A binder for this site must reconcile two kinds of chemistry. Small hydrophobic side chains on the target's helices lie among arginines and glutamates, so covering the nonpolar surface also means accommodating charged neighbours. The target is an Asp23/Gls24 family envelope stress response protein from Candidatus Nealsonbacteria, possibly a single domain of it, and the binder is a nanobody.

Target sequence: MARIAVCNLSERELKDTEKIDVIARVVIRAILSIPRIELKKEDISFTFPRDFTGKSEEVSVVITEASFFREKVNSQIRQVLCRRVIEALQPVLRREARNISVEIKRPK

Starting nanobody: EVQLVESGGGLVQAGGSLRLSCVASGIILRDRMMAWYRQPPGNERDWVATIGRRSTNEADSVKGRFTVSRDNAKNTLYLQMNSLEPEDTATYYCWDAYYQIWGQGTLVTVSS

Predicted starting complex, target first:
Amino acid sequence: MARIAVCNLSERELKDTEKIDVIARVVIRAILSIPRIELKKEDISFTFPRDFTGKSEEVSVVITEASFFREKVNSQIRQVLCRRVIEALQPVLRREARNISVEIKRPK
Amino acid sequence: EVQLVESGGGLVQAGGSLRLSCVASGIILRDRMMAWYRQPPGNERDWVATIGRRSTNEADSVKGRFTVSRDNAKNTLYLQMNSLEPEDTATYYCWDAYYQIWGQGTLVTVSS
């Protein structure tokens, strides 16, 4: 199961349930748009942790999924995935690309 | 069927202005989160502006020069572009957040 953490949203954003729903929808669509990705919508879950340690204007998206490191998904495909997630989030978060980061991690 | 159709692009000299339109069909634009993106030749698509229920935001590179707005009666989204620069040359797209539908794009060319 792919686990996606969307970090460093503001308190106002975290309370906006409609915006949270749209964030999830655009990220799911961006991931599923990648040809070599064989996930289904049901295989994707989200968390929206609060940042208690730092004040960052950068929204950080951490995607944990083992299948993104299989032979059919190379580093170039992972880079395209990150770029498409950033592109999809920009209008929803109303932030510049440089203020959104996406990291793909192997589970363990 | 939801469709977004952009228009208003063209050739303009630096310092000039253009107003882009995005007419929606099959969807009512009132209160809906909509955005403008642009794709410069040979480059990635880039966010330009967002309009939501009660607010708008423009990217830093166009803030103060571009304004996004909506006419609910005409079901149309607008992008007013002032003080155009050659770096604003791109294909401009409107985008709907809910259905994630793109228009076909309209080309804006800014000559020096």

Structures and binding changes are computed, not measured, and reflect how a structure prediction model rates each interface. Numbering runs sequentially along each chain and follows no antibody scheme. Each variant is compared with the template, the best design up to that point.

## Variant 1: A97M

Binder A97, in CDR3, only grazes target V22 and V26. With methionine, predicted affinity falls sharply. The model finds no reliable placement, perhaps because the longer side chain lacks room against the helix.

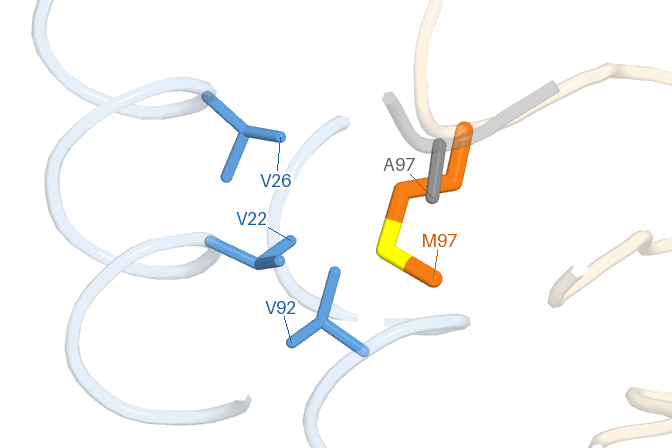
A97M near target V22, V26 and V92, with the old side chain gray, the new one orange and target residues blue. Each close-up shows one of several predicted models, with close polar atoms joined by dashes; the description keeps to bonds found in a majority of the models.

## Variant 2: Y99D

Y99 of CDR3 makes marginal contact with target R29. Aspartate is predicted to be harmful. The complex becomes uncertain, and so faint an original contact does not explain why.

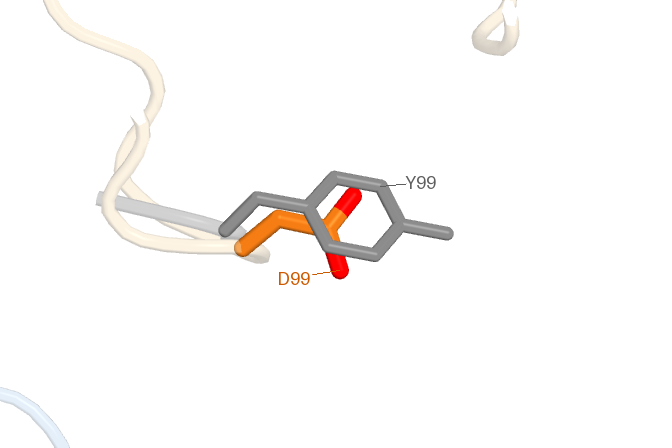
Y99D, with no target residue near enough to be drawn.

## Variant 3: N57F

In CDR2, N57 lies against target R94 and hydrogen-bonds to it. The phenylalanine variant is predicted to bind much worse. No dependable binding mode emerges, plausibly because the ring adds bulk and cannot accept the arginine's hydrogen bond.

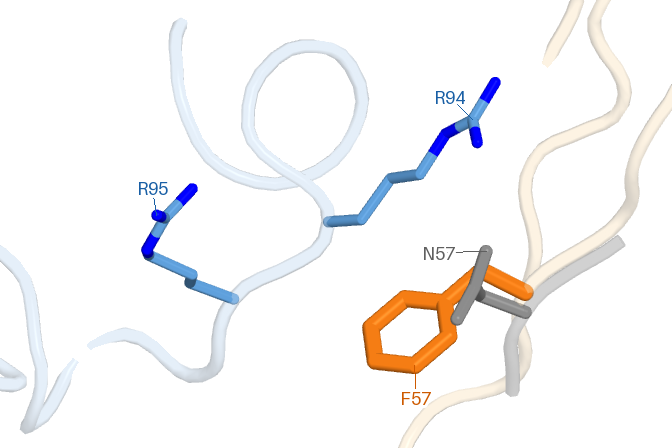
N57F with target R94 and R95.

## Variant 4: M33A

M33 of CDR1 rests on target V92. Shortening it to alanine makes the modelled interaction far weaker. The docking is unresolved, but a methyl group probably cannot reach the valine that methionine covers.

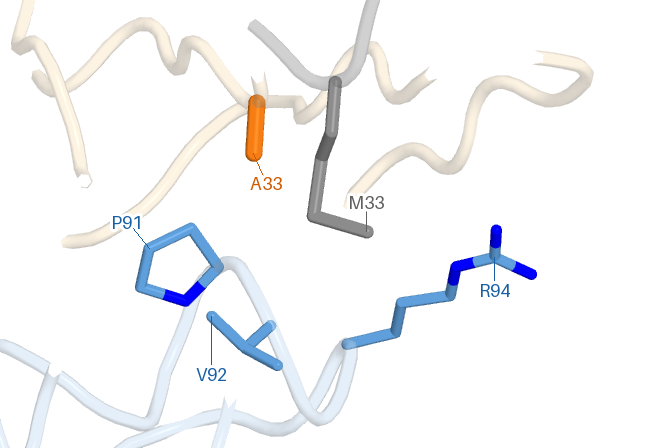
M33A with target P91, V92 and R94.

## Variant 5: Y98Q

The ring of CDR3 residue Y98 leans on target R25. With glutamine, predicted affinity rises greatly, and this variant becomes the template. The backbone of Q98 now hydrogen-bonds to R25, suggesting that removing the ring lets the loop settle differently. The gain comes even though binder W95 loses contact with target V92 and binder D46 approaches the similarly charged target E96.

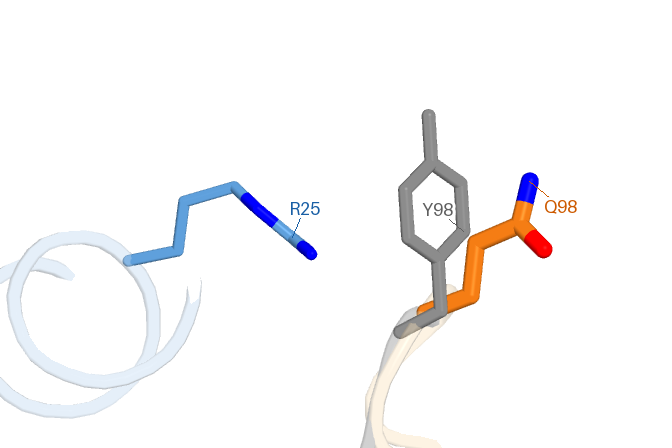
Y98Q beside target R25.

## Variant 6: T50L

T50 of CDR2 hydrogen-bonds to the backbone of target P91 and contacts both P91 and R94. Leucine is predicted to be very harmful. The model cannot place this variant with confidence; the missing hydroxyl and the added volume are both plausible causes.

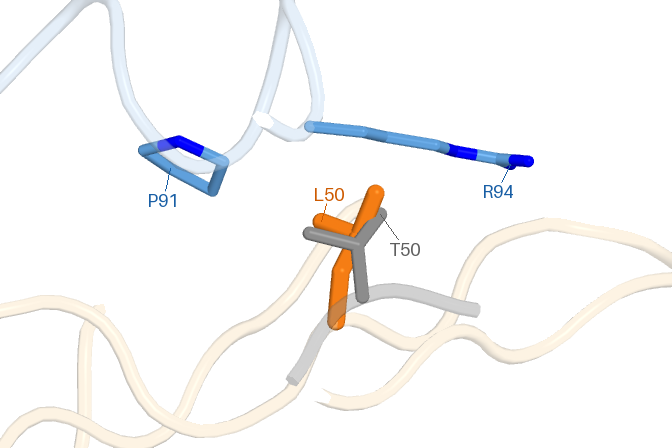
T50L with target P91 and R94.

## Variant 7: A35T

Binder A35, in CDR1, sits against target P91. The threonine variant is far inferior by the score. Its orientation is uncertain, as might happen if the proline leaves space for little more than a methyl group.

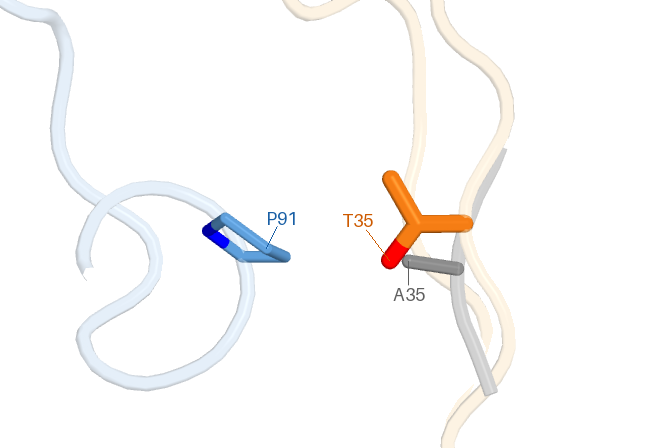
A35T beside target P91.

## Variant 8: T50I

Isoleucine replaces the threonine that bonds to the target's P91 backbone and touches P91 and R94. Predicted affinity drops steeply, and no credible complex forms. Isoleucine keeps threonine's branching but, like leucine, is larger and has no hydroxyl, so branching alone appears insufficient.

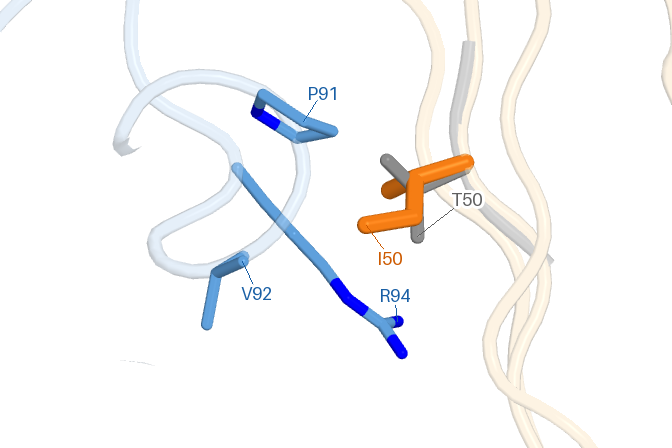
T50I laid onto the earlier design's pose, with target P91, V92 and R94.

## Variant 9: N57W

Tryptophan takes the place of N57, a hydrogen-bonding neighbour of target R94. The modelled interaction gets much weaker. W57 still lies against R94, but without the hydrogen bond. Binder T50 also loses its contact with R94, S55 its bond to R94, and Q98 its backbone bond to target R25. Together with N57F, this suggests that large rings disturb the polar arrangement around R94.

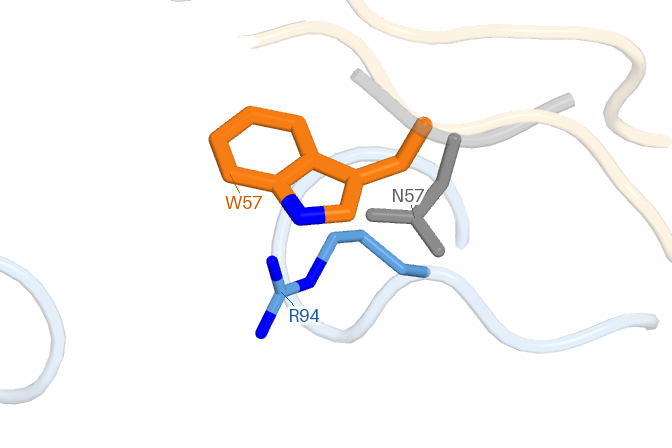
N57W beside target R94.

## Variant 10: Q100D

Q100 of CDR3 hydrogen-bonds to the backbone of target R25 and lies over V26 and R29. With aspartate, the nanobody is predicted to bind far worse. No trustworthy arrangement is found. Despite the nearby arginines, a short carboxylate may be costly to bury against V26.

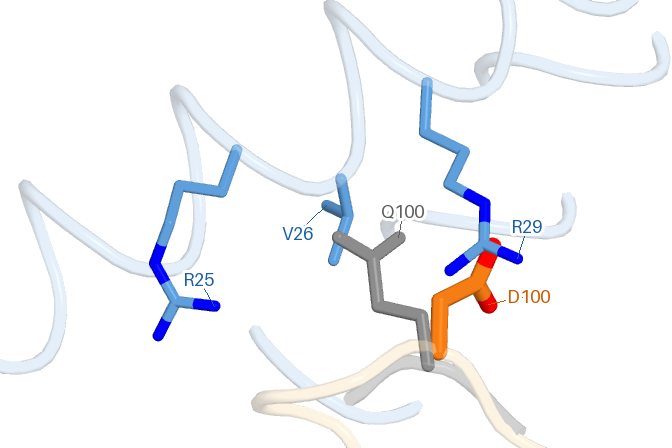
Q100D laid onto the earlier design's pose, with target R25, V26 and R29.

## Variant 11: S55L

S55 in CDR2 forms a hydrogen bond with target R94. Leucine is inferior by the score. L55 bonds to R94 through its backbone, while binder E44 gains a salt bridge with target R83 and binder D46 moves away from target E96. These seemingly favorable shifts evidently do not compensate for exchanging a small polar side chain for a hydrophobic one.

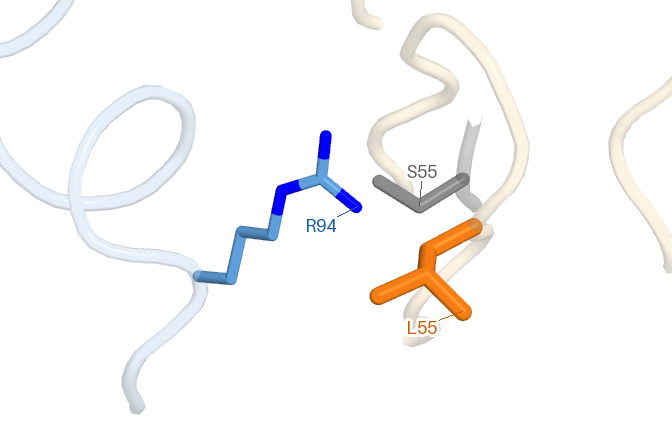
S55L beside target R94.

## Variant 12: G52D

G52 of CDR2 scarcely reaches target R94. Aspartate is predicted to be helpful, and the replacement joins Y98Q in the template. D52 forms a salt bridge with R94, probably supplying a countercharge without displacing the arginine's existing partners.

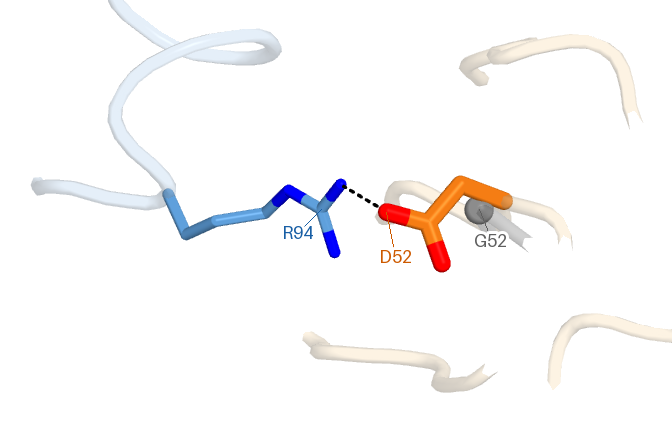
G52D beside target R94.

## Variant 13: Q100V

Valine replaces Q100, which bonds to the target's R25 backbone and contacts V26 and R29. The modelled interaction gets stronger, and this variant is the new template. V100 gives up the hydrogen bond but nestles against R25, V26 and R29. A compact nonpolar group seems to suit the valine and the arginines' aliphatic stems, consistent with the result for aspartate.

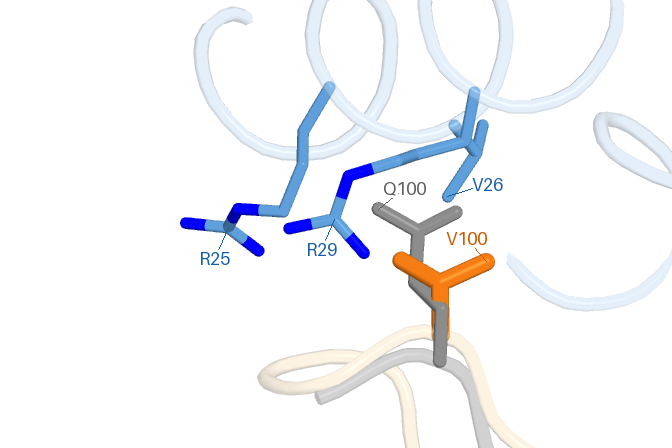
Q100V with target R25, V26 and R29.

## Variant 14: V100W

The newly placed V100 contacts target R25, V26 and R29. Enlarging it to tryptophan makes predicted affinity fall sharply. W100 keeps V26 and R29 and reaches target A88, but leaves R25, and binder A97 loses a backbone hydrogen bond to R25. The indole probably pushes CDR3 out of place, so size appears to matter along with hydrophobicity.

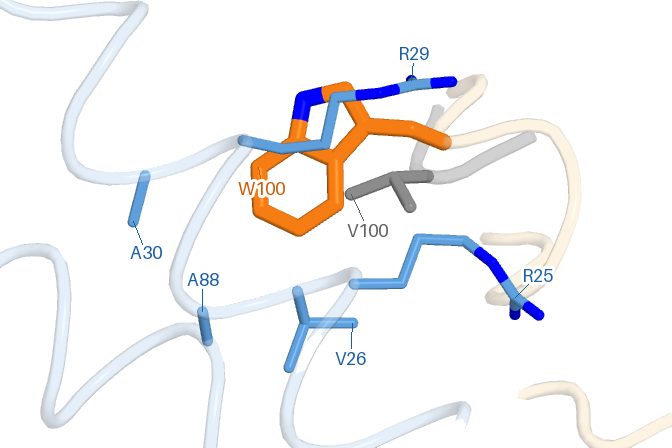
V100W with target R25, V26, R29, A30 and A88.

## Variant 15: A59G

A59 of CDR2 brushes target E96. Glycine is predicted to be harmless but no real improvement, so the template stays. G59 remains peripheral. Binder D60 gains contact with E96 and a salt bridge with target R98, while binder R45 loses its packing against target E87, changes that may offset each other.

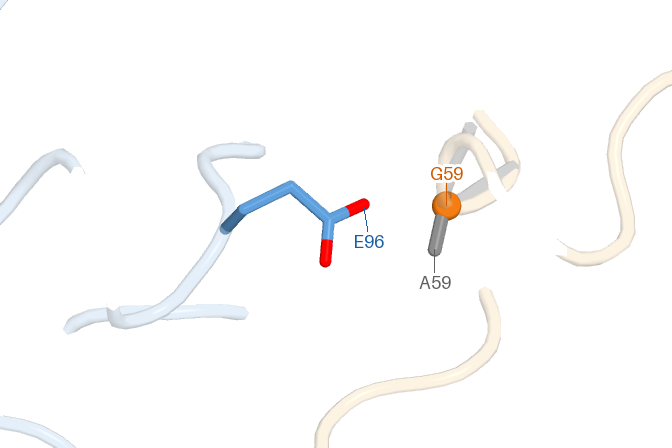
A59G near target E96.

## Variant 16: R53Y

Binder R53, in CDR2, has no consistent contact with the target. With tyrosine, predicted affinity is essentially unchanged, and the replacement is not kept. Y53 only skims target E18, suggesting that this position lies at the edge of the interface.

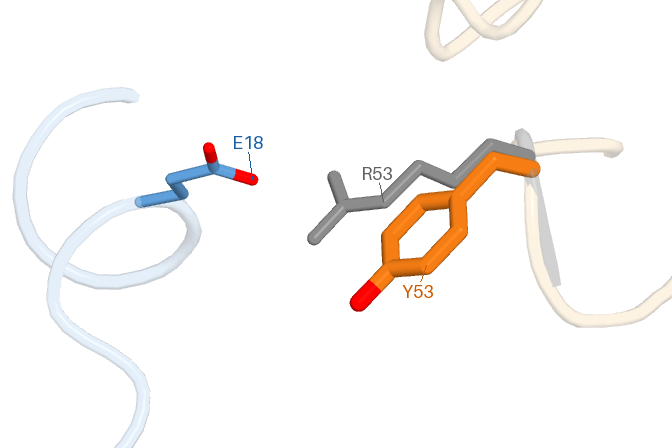
R53Y near target E18.

## Variant 17: A35R

Arginine replaces the alanine that rests on target P91. The variant is predicted to bind much worse and has no well-defined position on the target. As with threonine, crowding is the likely cause, here perhaps compounded by a buried charge.

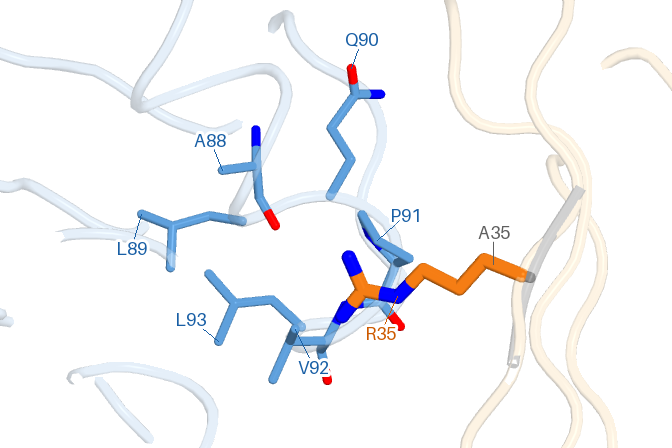
A35R laid onto the earlier design's pose, with target A88, L89, Q90, P91, V92 and L93.

## What the target favors

The best design is variant 13, which carries G52D, Y98Q and Q100V. It is predicted to bind far better than the starting nanobody, and its interface is modelled with confidence.

Final nanobody: EVQLVESGGGLVQAGGSLRLSCVASGIILRDRMMAWYRQPPGNERDWVATIDRRSTNEADSVKGRFTVSRDNAKNTLYLQMNSLEPEDTATYYCWDAQYVIWGQGTLVTVSS

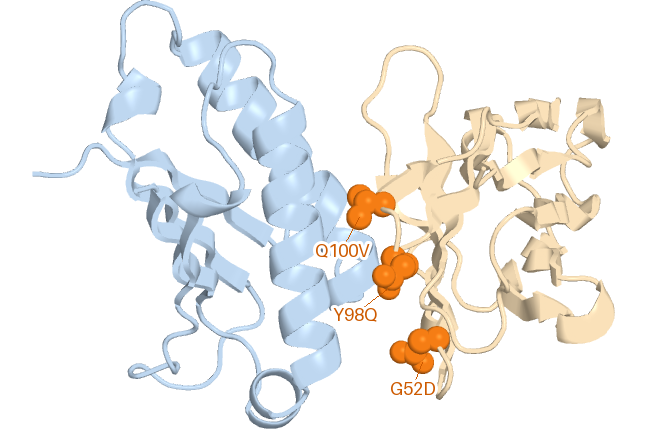
The final complex, with the target pale blue, the binder pale orange and side chains that differ from the start as orange spheres.

Around target P91 and V92, the predictions favor a close fit: methionine's reach at binder position 33, a very small side chain at 35, and threonine at 50 to bond with the target backbone. Framework residues Y37 and W47 and CDR3 residue W95 also cover P91, and E44 and R45 pair with target R83 and E87, although none of these binder positions is varied.

At target R94, the predictions favor small polar partners, namely D52, S55 and N57. Along the helix bearing target R25, V26 and R29, they favor alanine at binder position 97, glutamine over tyrosine at 98, tyrosine over aspartate at 99, and a compact hydrophobe at 100. Positions 53 and 59 tolerate the replacements tried.

The changes to avoid, by these predictions, are shortening M33, added bulk at 35, 97 or 100, and larger hydrophobic side chains at 50, 55 or 57. A nearby arginine is not reason enough to add an acid, since aspartate is favored at 52, where it forms a salt bridge, but disfavored at 99 and 100.